# A two-helix minibinder against a Bacillaceae amidase

The starting design is a 73-residue minibinder, two helices joined by a loop, set against an N-acetylmuramoyl-L-alanine amidase family protein from Bacillaceae. Nothing here is measured: all structures and binding effects are computed predictions.

Target sequence: MTLTRKILIIFTTLITLTVSTLNPSTKANSTPTTPISEQSLYRFMPYDVVIDIGHGGIDGGTFHKTILEKDINLTIGLELYKELKKKHYLVGITRTHDYALSDDYHFSAIRSRHQRDLTQRKLIAEGLNPKLLISIHVNYSSSKKARGPMVIYQRRGNSYLIAALLQDNLNKLAQTKHSIVPSSTFFLLQSVDSPALIAEVGYISHPQERALLQQPAYQQQIAQAISNTIDQYFTLYPSIAN

Starting binder: MTELEKLEKIQRKMEQIVKEQFEVIQLYMEASGDLNSPEYQELVSILVKLFKAALEIKKLTEKVEKEEEEEEE

Predicted structure:
């Protein structure tokens, strides 16, 4: 088949593409082993991704009866962490178990537990200097009809690209057509310099989504959609930004 | 040019198109600042489609490069 036909097939496939799950591509397959001297250089390189796992400990987040956002966030965040590590990303994560990050904050000038928690998340992000910060959350609405993923991005900078890619991929999973939402008041998005997102992966207030969000298979599909989005972004964005 | 060289040129042109769309969005934001407008949402939707198309061209280029390397061995 000629090169021209290969290109035409790509364009026609994109035009006629139906909703289907694509297997994740491991673009950065085996990362070359780095010599010892280059390993010393890696100590000063920024992280690729920091995963912020929303809420924790005494802060359950949103809830329905005994079903707590903090537990759903943790499961999805840990699955995403495993997926990104398999792809050889340098990945940080704000918590690996159920606890309140305010317990790690040692500066007494901030008396509010909520503010100490958010400040600790900011300090982790600043300390790791990631190319991308993604915070995992579950949404709530007084309307039981509200459903679907919501990706919230920074009004400044270029995070809208990665946010739009993620929203598109999560929309395909949830069979929704939501647009990205600019941040208005989210402390973490306002305070970090890195490209940063909040992924509200569904509504705990919506009965059908609440059931899906508790299923390990759906949680894995969410993590996979996020991981695939990160692959898409890092595969092409560096050559675009240059 | 070889076929691989032609494909690489197409890839670079697609990447430039994505870059130009990114710059169009930045200029729209400087002029308007309305992140809730239908125009902004449409420009962002176009960016996603162009980005994914450029990504598929990049994948094809890498596949053809590997096939030509295997045939030369």

The binder's second helix lays L47, V48, F51 and L55 across two target helices, around L161, L165 and L236, while binder K52 forms a salt bridge with target D168. The first helix meets target Y160 and I240, the loop lies beside target R155 and P182, and both ends approach the target's N-terminal helix. All mutations are in the binder, and each mutant is compared with the reference, the best design so far.

1. What is the predicted binding outcome of I10V with L55M? Result: a large reduction. Binder I10 only grazes target I7, and valine makes no lasting contact. On the second helix, M55 keeps target Q232 and T235 but loses L236, and several contacts elsewhere disappear. Branched leucine may fill this spot better than flexible methionine, though the two mutations cannot be separated.

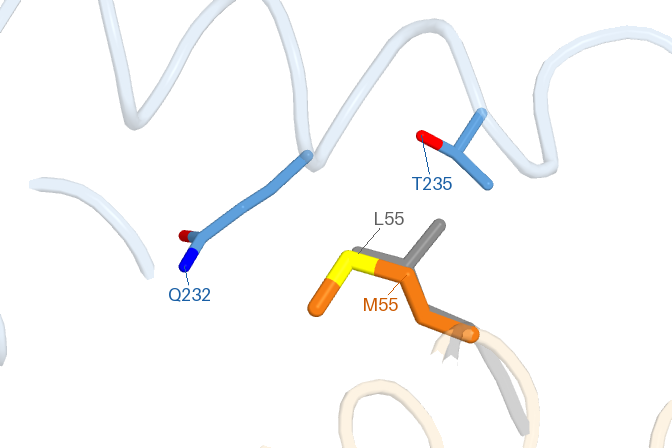
L55M beside target Q232 and T235, with the old side chain gray, the new one orange and target residues blue. In every panel, a dashed line is a polar contact in that particular model; the text counts only contacts that most of the models share.

2. Can you say whether I25V with L60Y raises binding? Result: it doesn't; predicted binding is flat. On the first helix, valine reaches target Y160 just as isoleucine does. Near the binder's C-terminus, tyrosine gives up leucine's contact with target K6, apparently at little cost.

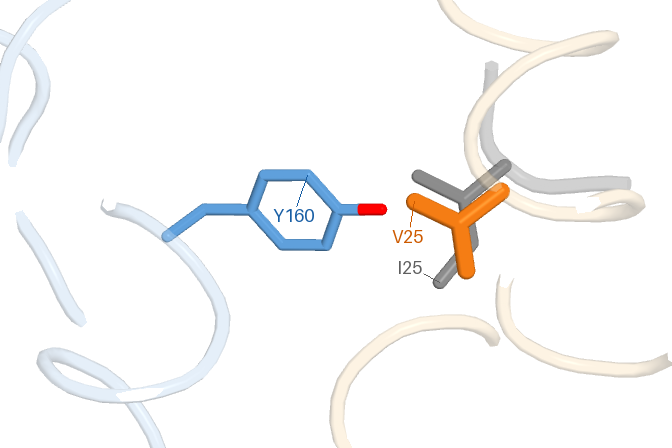
I25V beside target Y160.

3. So if I introduce L35Q and Y40F, does binding go down? Result: no, it is predicted to go up. In the loop, Q35 keeps leucine's contacts with target R155 and P182 and adds hydrogen bonds to Y153 and the R155 backbone. Binder residue 40 loses its hydroxyl and its bond to target Y153, settling against Y160 instead. Glutamine plausibly suits this polar edge, although credit belongs to the pair. This mutant becomes the reference.

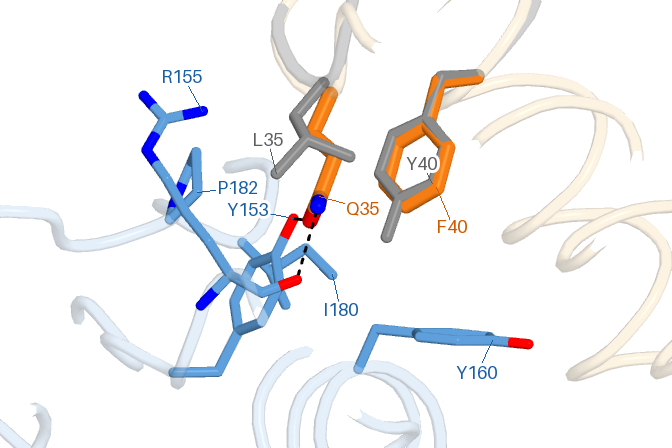
L35Q and Y40F among target Y153, R155, Y160, I180 and P182.

4. With N36V and K58L, is binding tightened or loosened? Result: greatly loosened, by the look of the prediction. V36 still meets target P182, but L58, on the second helix, only brushes T235, where lysine rested firmly. The binder moves, and its Q35 loses P182 and trades its hydrogen bond to target Y153 for one through its own backbone. Both mutations replace polar groups with hydrophobic ones, and either could be responsible.

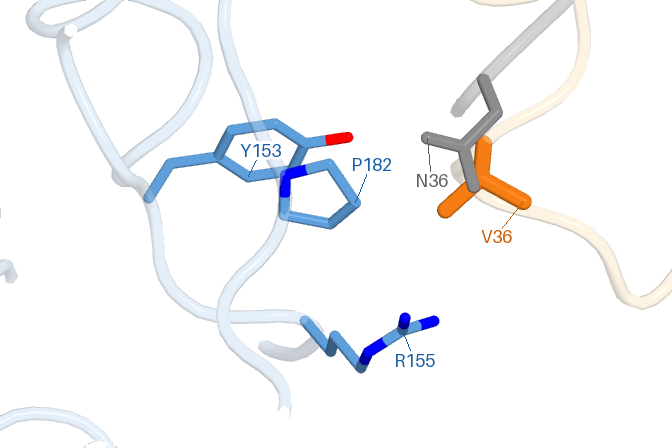
N36V near target Y153, R155 and P182.

5. Would F51L with K52Q leave the binder holding the target any differently from the reference? Result: yes, far more weakly in the model. Binder F51 fills a broad hydrophobic pocket including target L161, L165, Y233, L236, Y237 and I240; leucine reaches only L165 and L236. Q52 hydrogen-bonds to target D168 but forfeits the salt bridge and the bond to N169. Lost burial and lost charge pairing probably both matter.

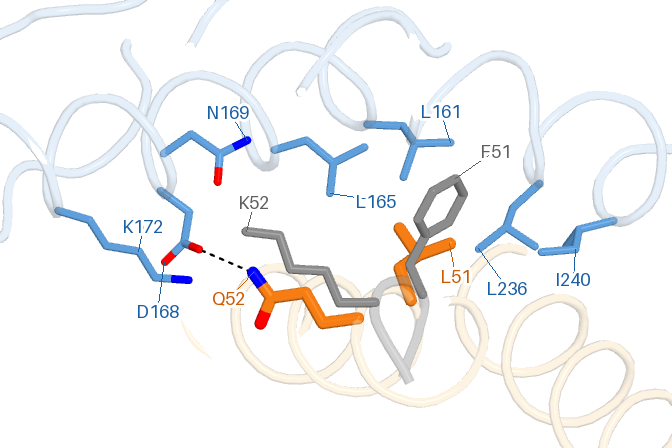
F51L and K52Q with target L161, L165, D168, N169 and L236.

6. What is the computed outcome of L27I with M29W? Result: a reduction in binding. Position 27 on the first helix has no lasting target contact in either form. M29 skims target G157 and Y160, whereas tryptophan presses against R155, R156 and Y160, and the binder repositions. The bulky ring may add contact at the expense of fit.

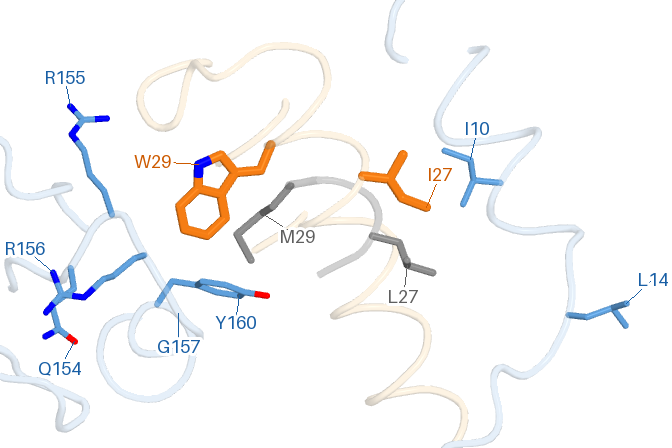
M29W and L27I, with target L14, R155, R156, G157 and Y160.

7. Can you say whether L27I raises binding when paired with L43W? Result: it doesn't; the prediction stays level. Neither position holds onto the target, before or after. Since L27I is tolerated here, M29W is the likelier cause of the previous drop.

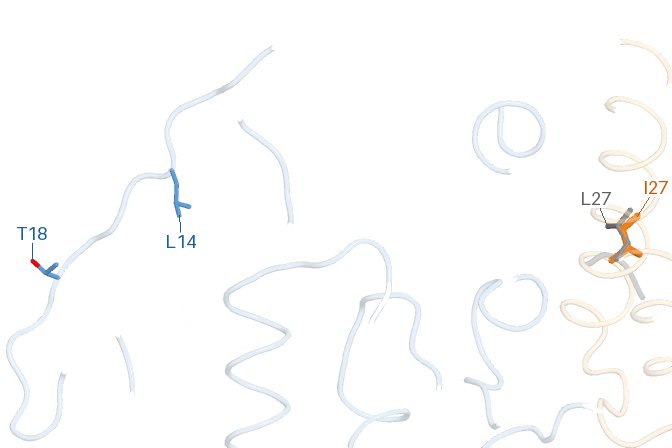
L27I with target L14 and T18.

8. If I introduce K19M and K52E, does binding go down? Result: yes, it is predicted to drop. M19 retains lysine's contact with target I240. E52, however, puts a negative charge beside target D168 and loses the salt bridge and the hydrogen bond to N169. Repulsion is the natural inference, though K19M may contribute.

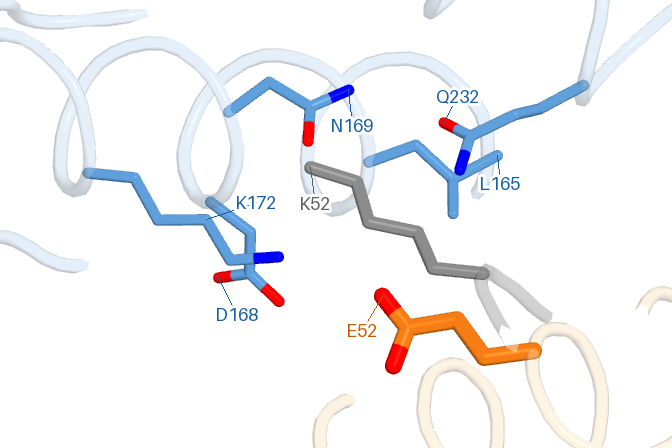
K52E near target L165, D168, N169 and K172.

9. With E15K and K52R, is binding tightened or loosened? Result: seemingly neither, as modelled. K15 on the first helix keeps target L236 but lets go of I240. R52 preserves the salt bridge to target D168 and the bond to N169, and adds one to the L165 backbone. Alongside the glutamine and glutamate variants, this suggests that position 52 needs a positive charge, even with target K172 nearby.

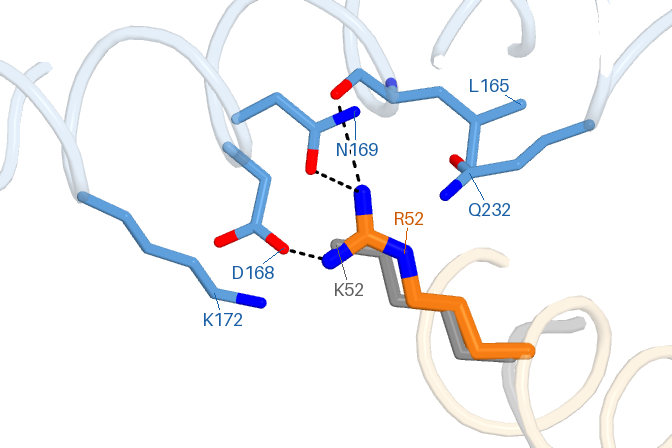
K52R near target L165, D168, N169 and K172.

10. Would F22M with N36E leave the binder holding the target any differently? Result: yes, more strongly, according to the prediction. On the first helix, M22 retains target L161 but gives up phenylalanine's contacts with Y160 and Y237. In the loop, E36 stays against target P182 and gains a salt bridge with R155. That charge pair is an appealing explanation, but neither mutation is tested alone. This mutant becomes the reference.

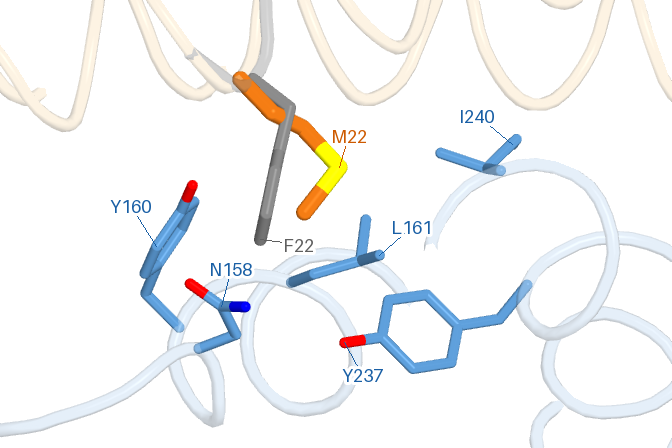
F22M among target N158, Y160, L161, Y237 and I240.

11. What is the predicted binding outcome of K19E with F40Y? Result: a reduction. E19 leans on target I240, which lysine hardly touches in this reference. Binder F40 now lies against target Y153, and restoring the hydroxyl turns that contact into a hydrogen bond. The binder shifts, and its M29 leaves target Y160. These contacts do not clearly explain the drop.

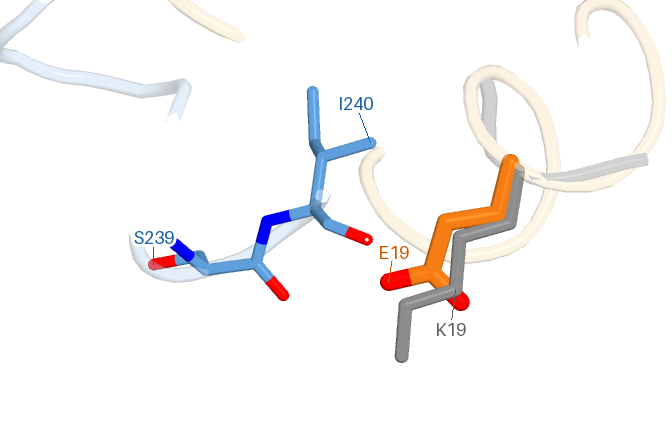
K19E beside target S239 and I240.

12. Can you say whether Q41N with L50I raises binding? Result: it doesn't; computed binding is about the same. On the second helix, Q41 hydrogen-bonds to target S179 and the I180 backbone, while the shorter asparagine merely touches S179. Position 50 makes no stable contact either way. Those hydrogen bonds appear dispensable, perhaps because water can replace them.

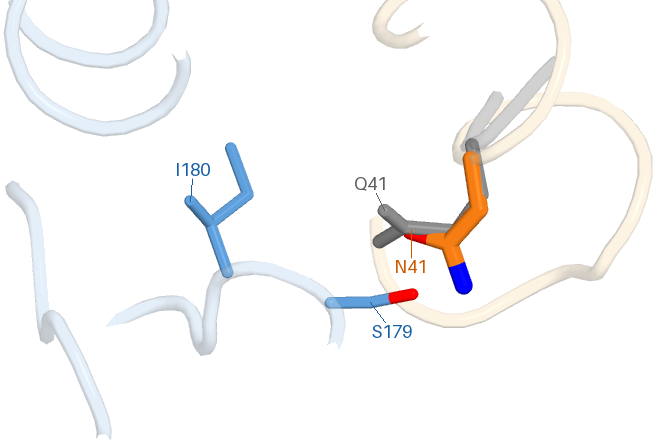
Q41N beside target S179 and I180.

13. So if I combine Q41N with I25W, does binding go down? Result: yes, the model has it falling. N41 loses the same hydrogen bonds as before, which points suspicion at I25W. Tryptophan still meets target Y160, but the binder moves and its M29 loses that tyrosine. A large ring probably crowds a spot where isoleucine or valine fits.

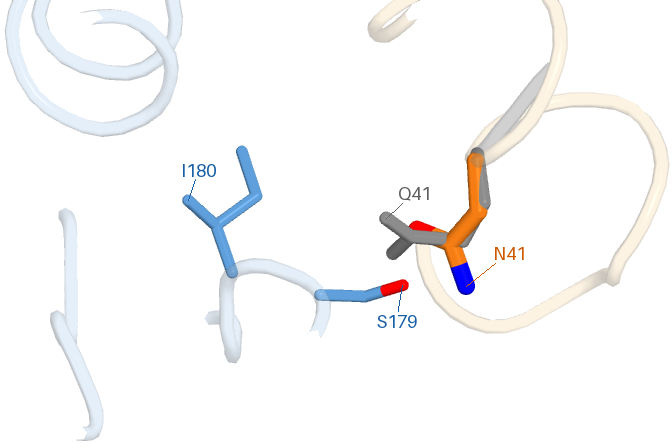
Q41N, one of the two mutations, beside target S179 and I180.

14. With E15F and K19G, is binding tightened or loosened? Result: loosened, going by the prediction. F15 adds target T235 to its L236 contact, and G19 has no side chain to reach the target. In the altered pose, binder V18 and F51 both lose target I240, and F51 also loses Y233. The new ring may displace the core, or glycine may destabilize the first helix.

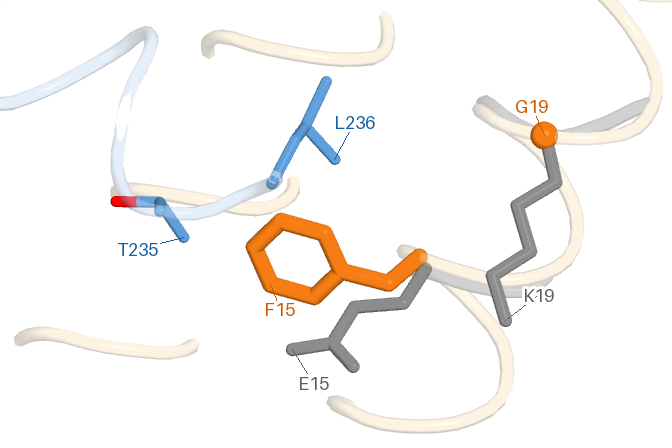
E15F and K19G, with target T235 and L236.

15. Would I25V with L50F leave the binder holding the target any differently? Result: no, essentially no differently in the model. Valine again maintains the contact with target Y160. F50 just reaches target L14, which leucine does not, but so glancing a touch probably buries little surface.

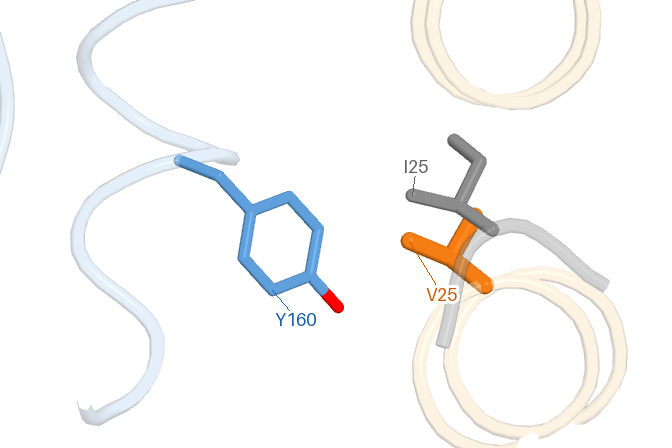
I25V next to target Y160.

16. What is the computed binding outcome of E20K with E56Q? Result: no meaningful shift. Binder position 20 has no persistent target contact with either charge, and Q56 loses only glutamate's faint touch on target I10. Both positions seem peripheral, although the binder does settle differently.

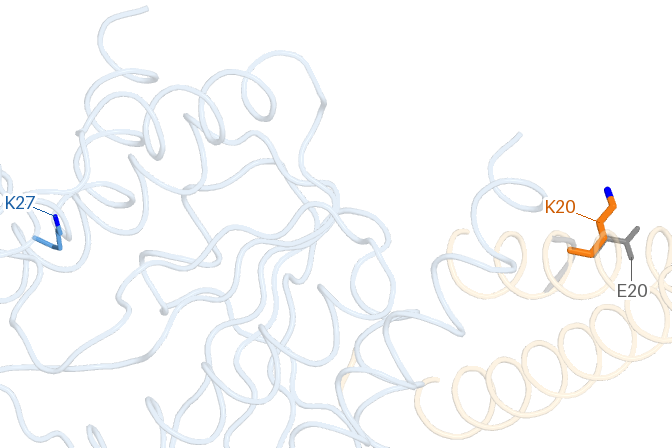
E20K with target K27.

17. Can you say whether L7V with L60V raises binding? Result: it doesn't; predicted binding holds steady. Binder L7 contacts target L3 and I7, and binder L60 contacts L3 and K6. The shorter valines lose all of these, suggesting that the target's N-terminal tip contributes little.

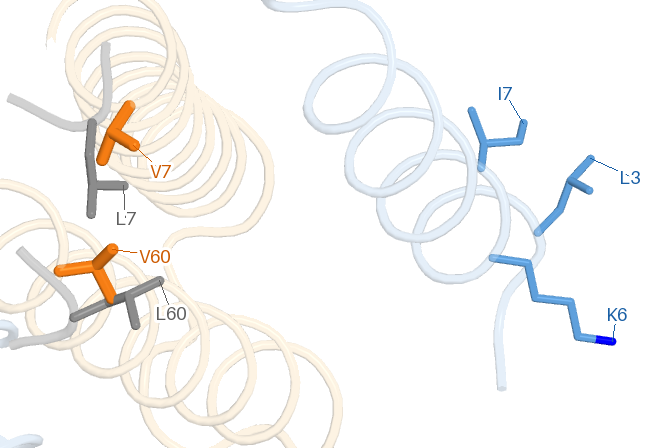
L60V and L7V with target L3, K6 and I7.

18. If I introduce Q35A and L60F, does binding go down? Result: yes, it is expected to drop. A35 keeps target P182 and bonds to Y153 through its backbone, but loses glutamine's side-chain hydrogen bonding and its hold on R155. F60 leaves target L3 and K6. Because tyrosine and valine at 60 also lose their contacts without evident penalty, Q35A is the likelier cause.

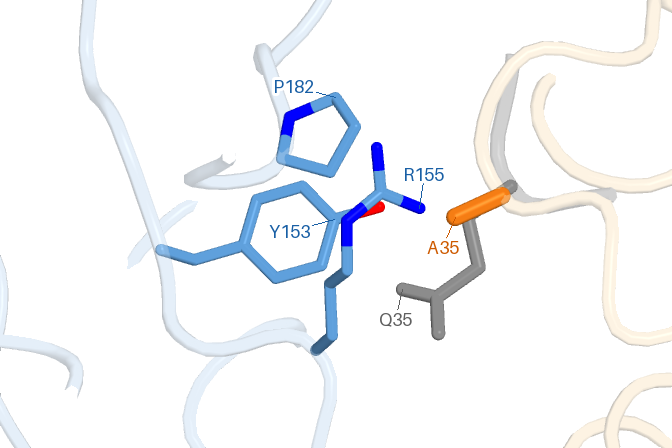
Q35A beside target Y153, R155 and P182.

The best design overall is mutant 10, carrying F22M, L35Q, N36E and Y40F. It is predicted to bind far better than the starting design, with a confidently modelled interface.

Final binder: MTELEKLEKIQRKMEQIVKEQMEVIQLYMEASGDQESPEFQELVSILVKLFKAALEIKKLTEKVEKEEEEEEE

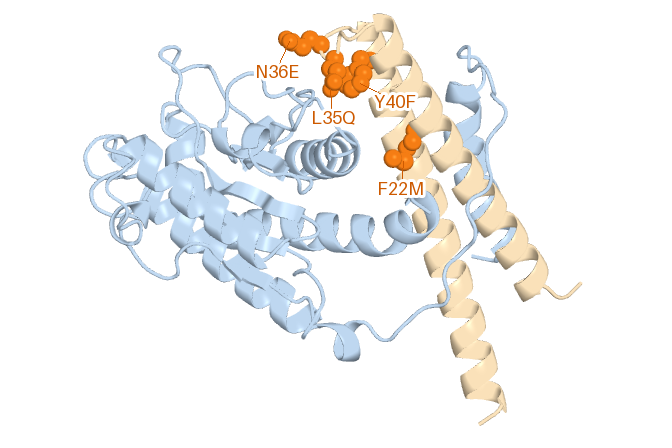
The final complex, with the target pale blue, the binder pale orange and side chains that differ from the start as orange spheres.

What does this target want from a binder? The predictions favor a hydrophobic core with well-matched polar edges, though paired mutations make each assignment an inference. At the center, they favor a large aromatic at binder 51, filling the pocket around target L161, L165 and L236, flanked by L47, V48 and L55. Binder 52 should be lysine or arginine, facing target D168. In the loop, glutamine at 35 bonds to target Y153 and the R155 backbone, and glutamate at 36 pairs with R155, with phenylalanine close by at 40. On the first helix, modest hydrophobic side chains suit target L161 and Y160: methionine at 22 and 29, and isoleucine or valine at 25.

The predictions argue against shrinking binder 35 or 51, removing the positive charge at 52, and placing tryptophan at 25 or 29. K19 and K58 are best kept, since every mutant replacing them is predicted to bind more weakly, though never with that mutation alone. Binder positions 7, 20, 27, 41, 43, 50, 56 and 60 appear to tolerate change, but show no predicted gain from the substitutions tried.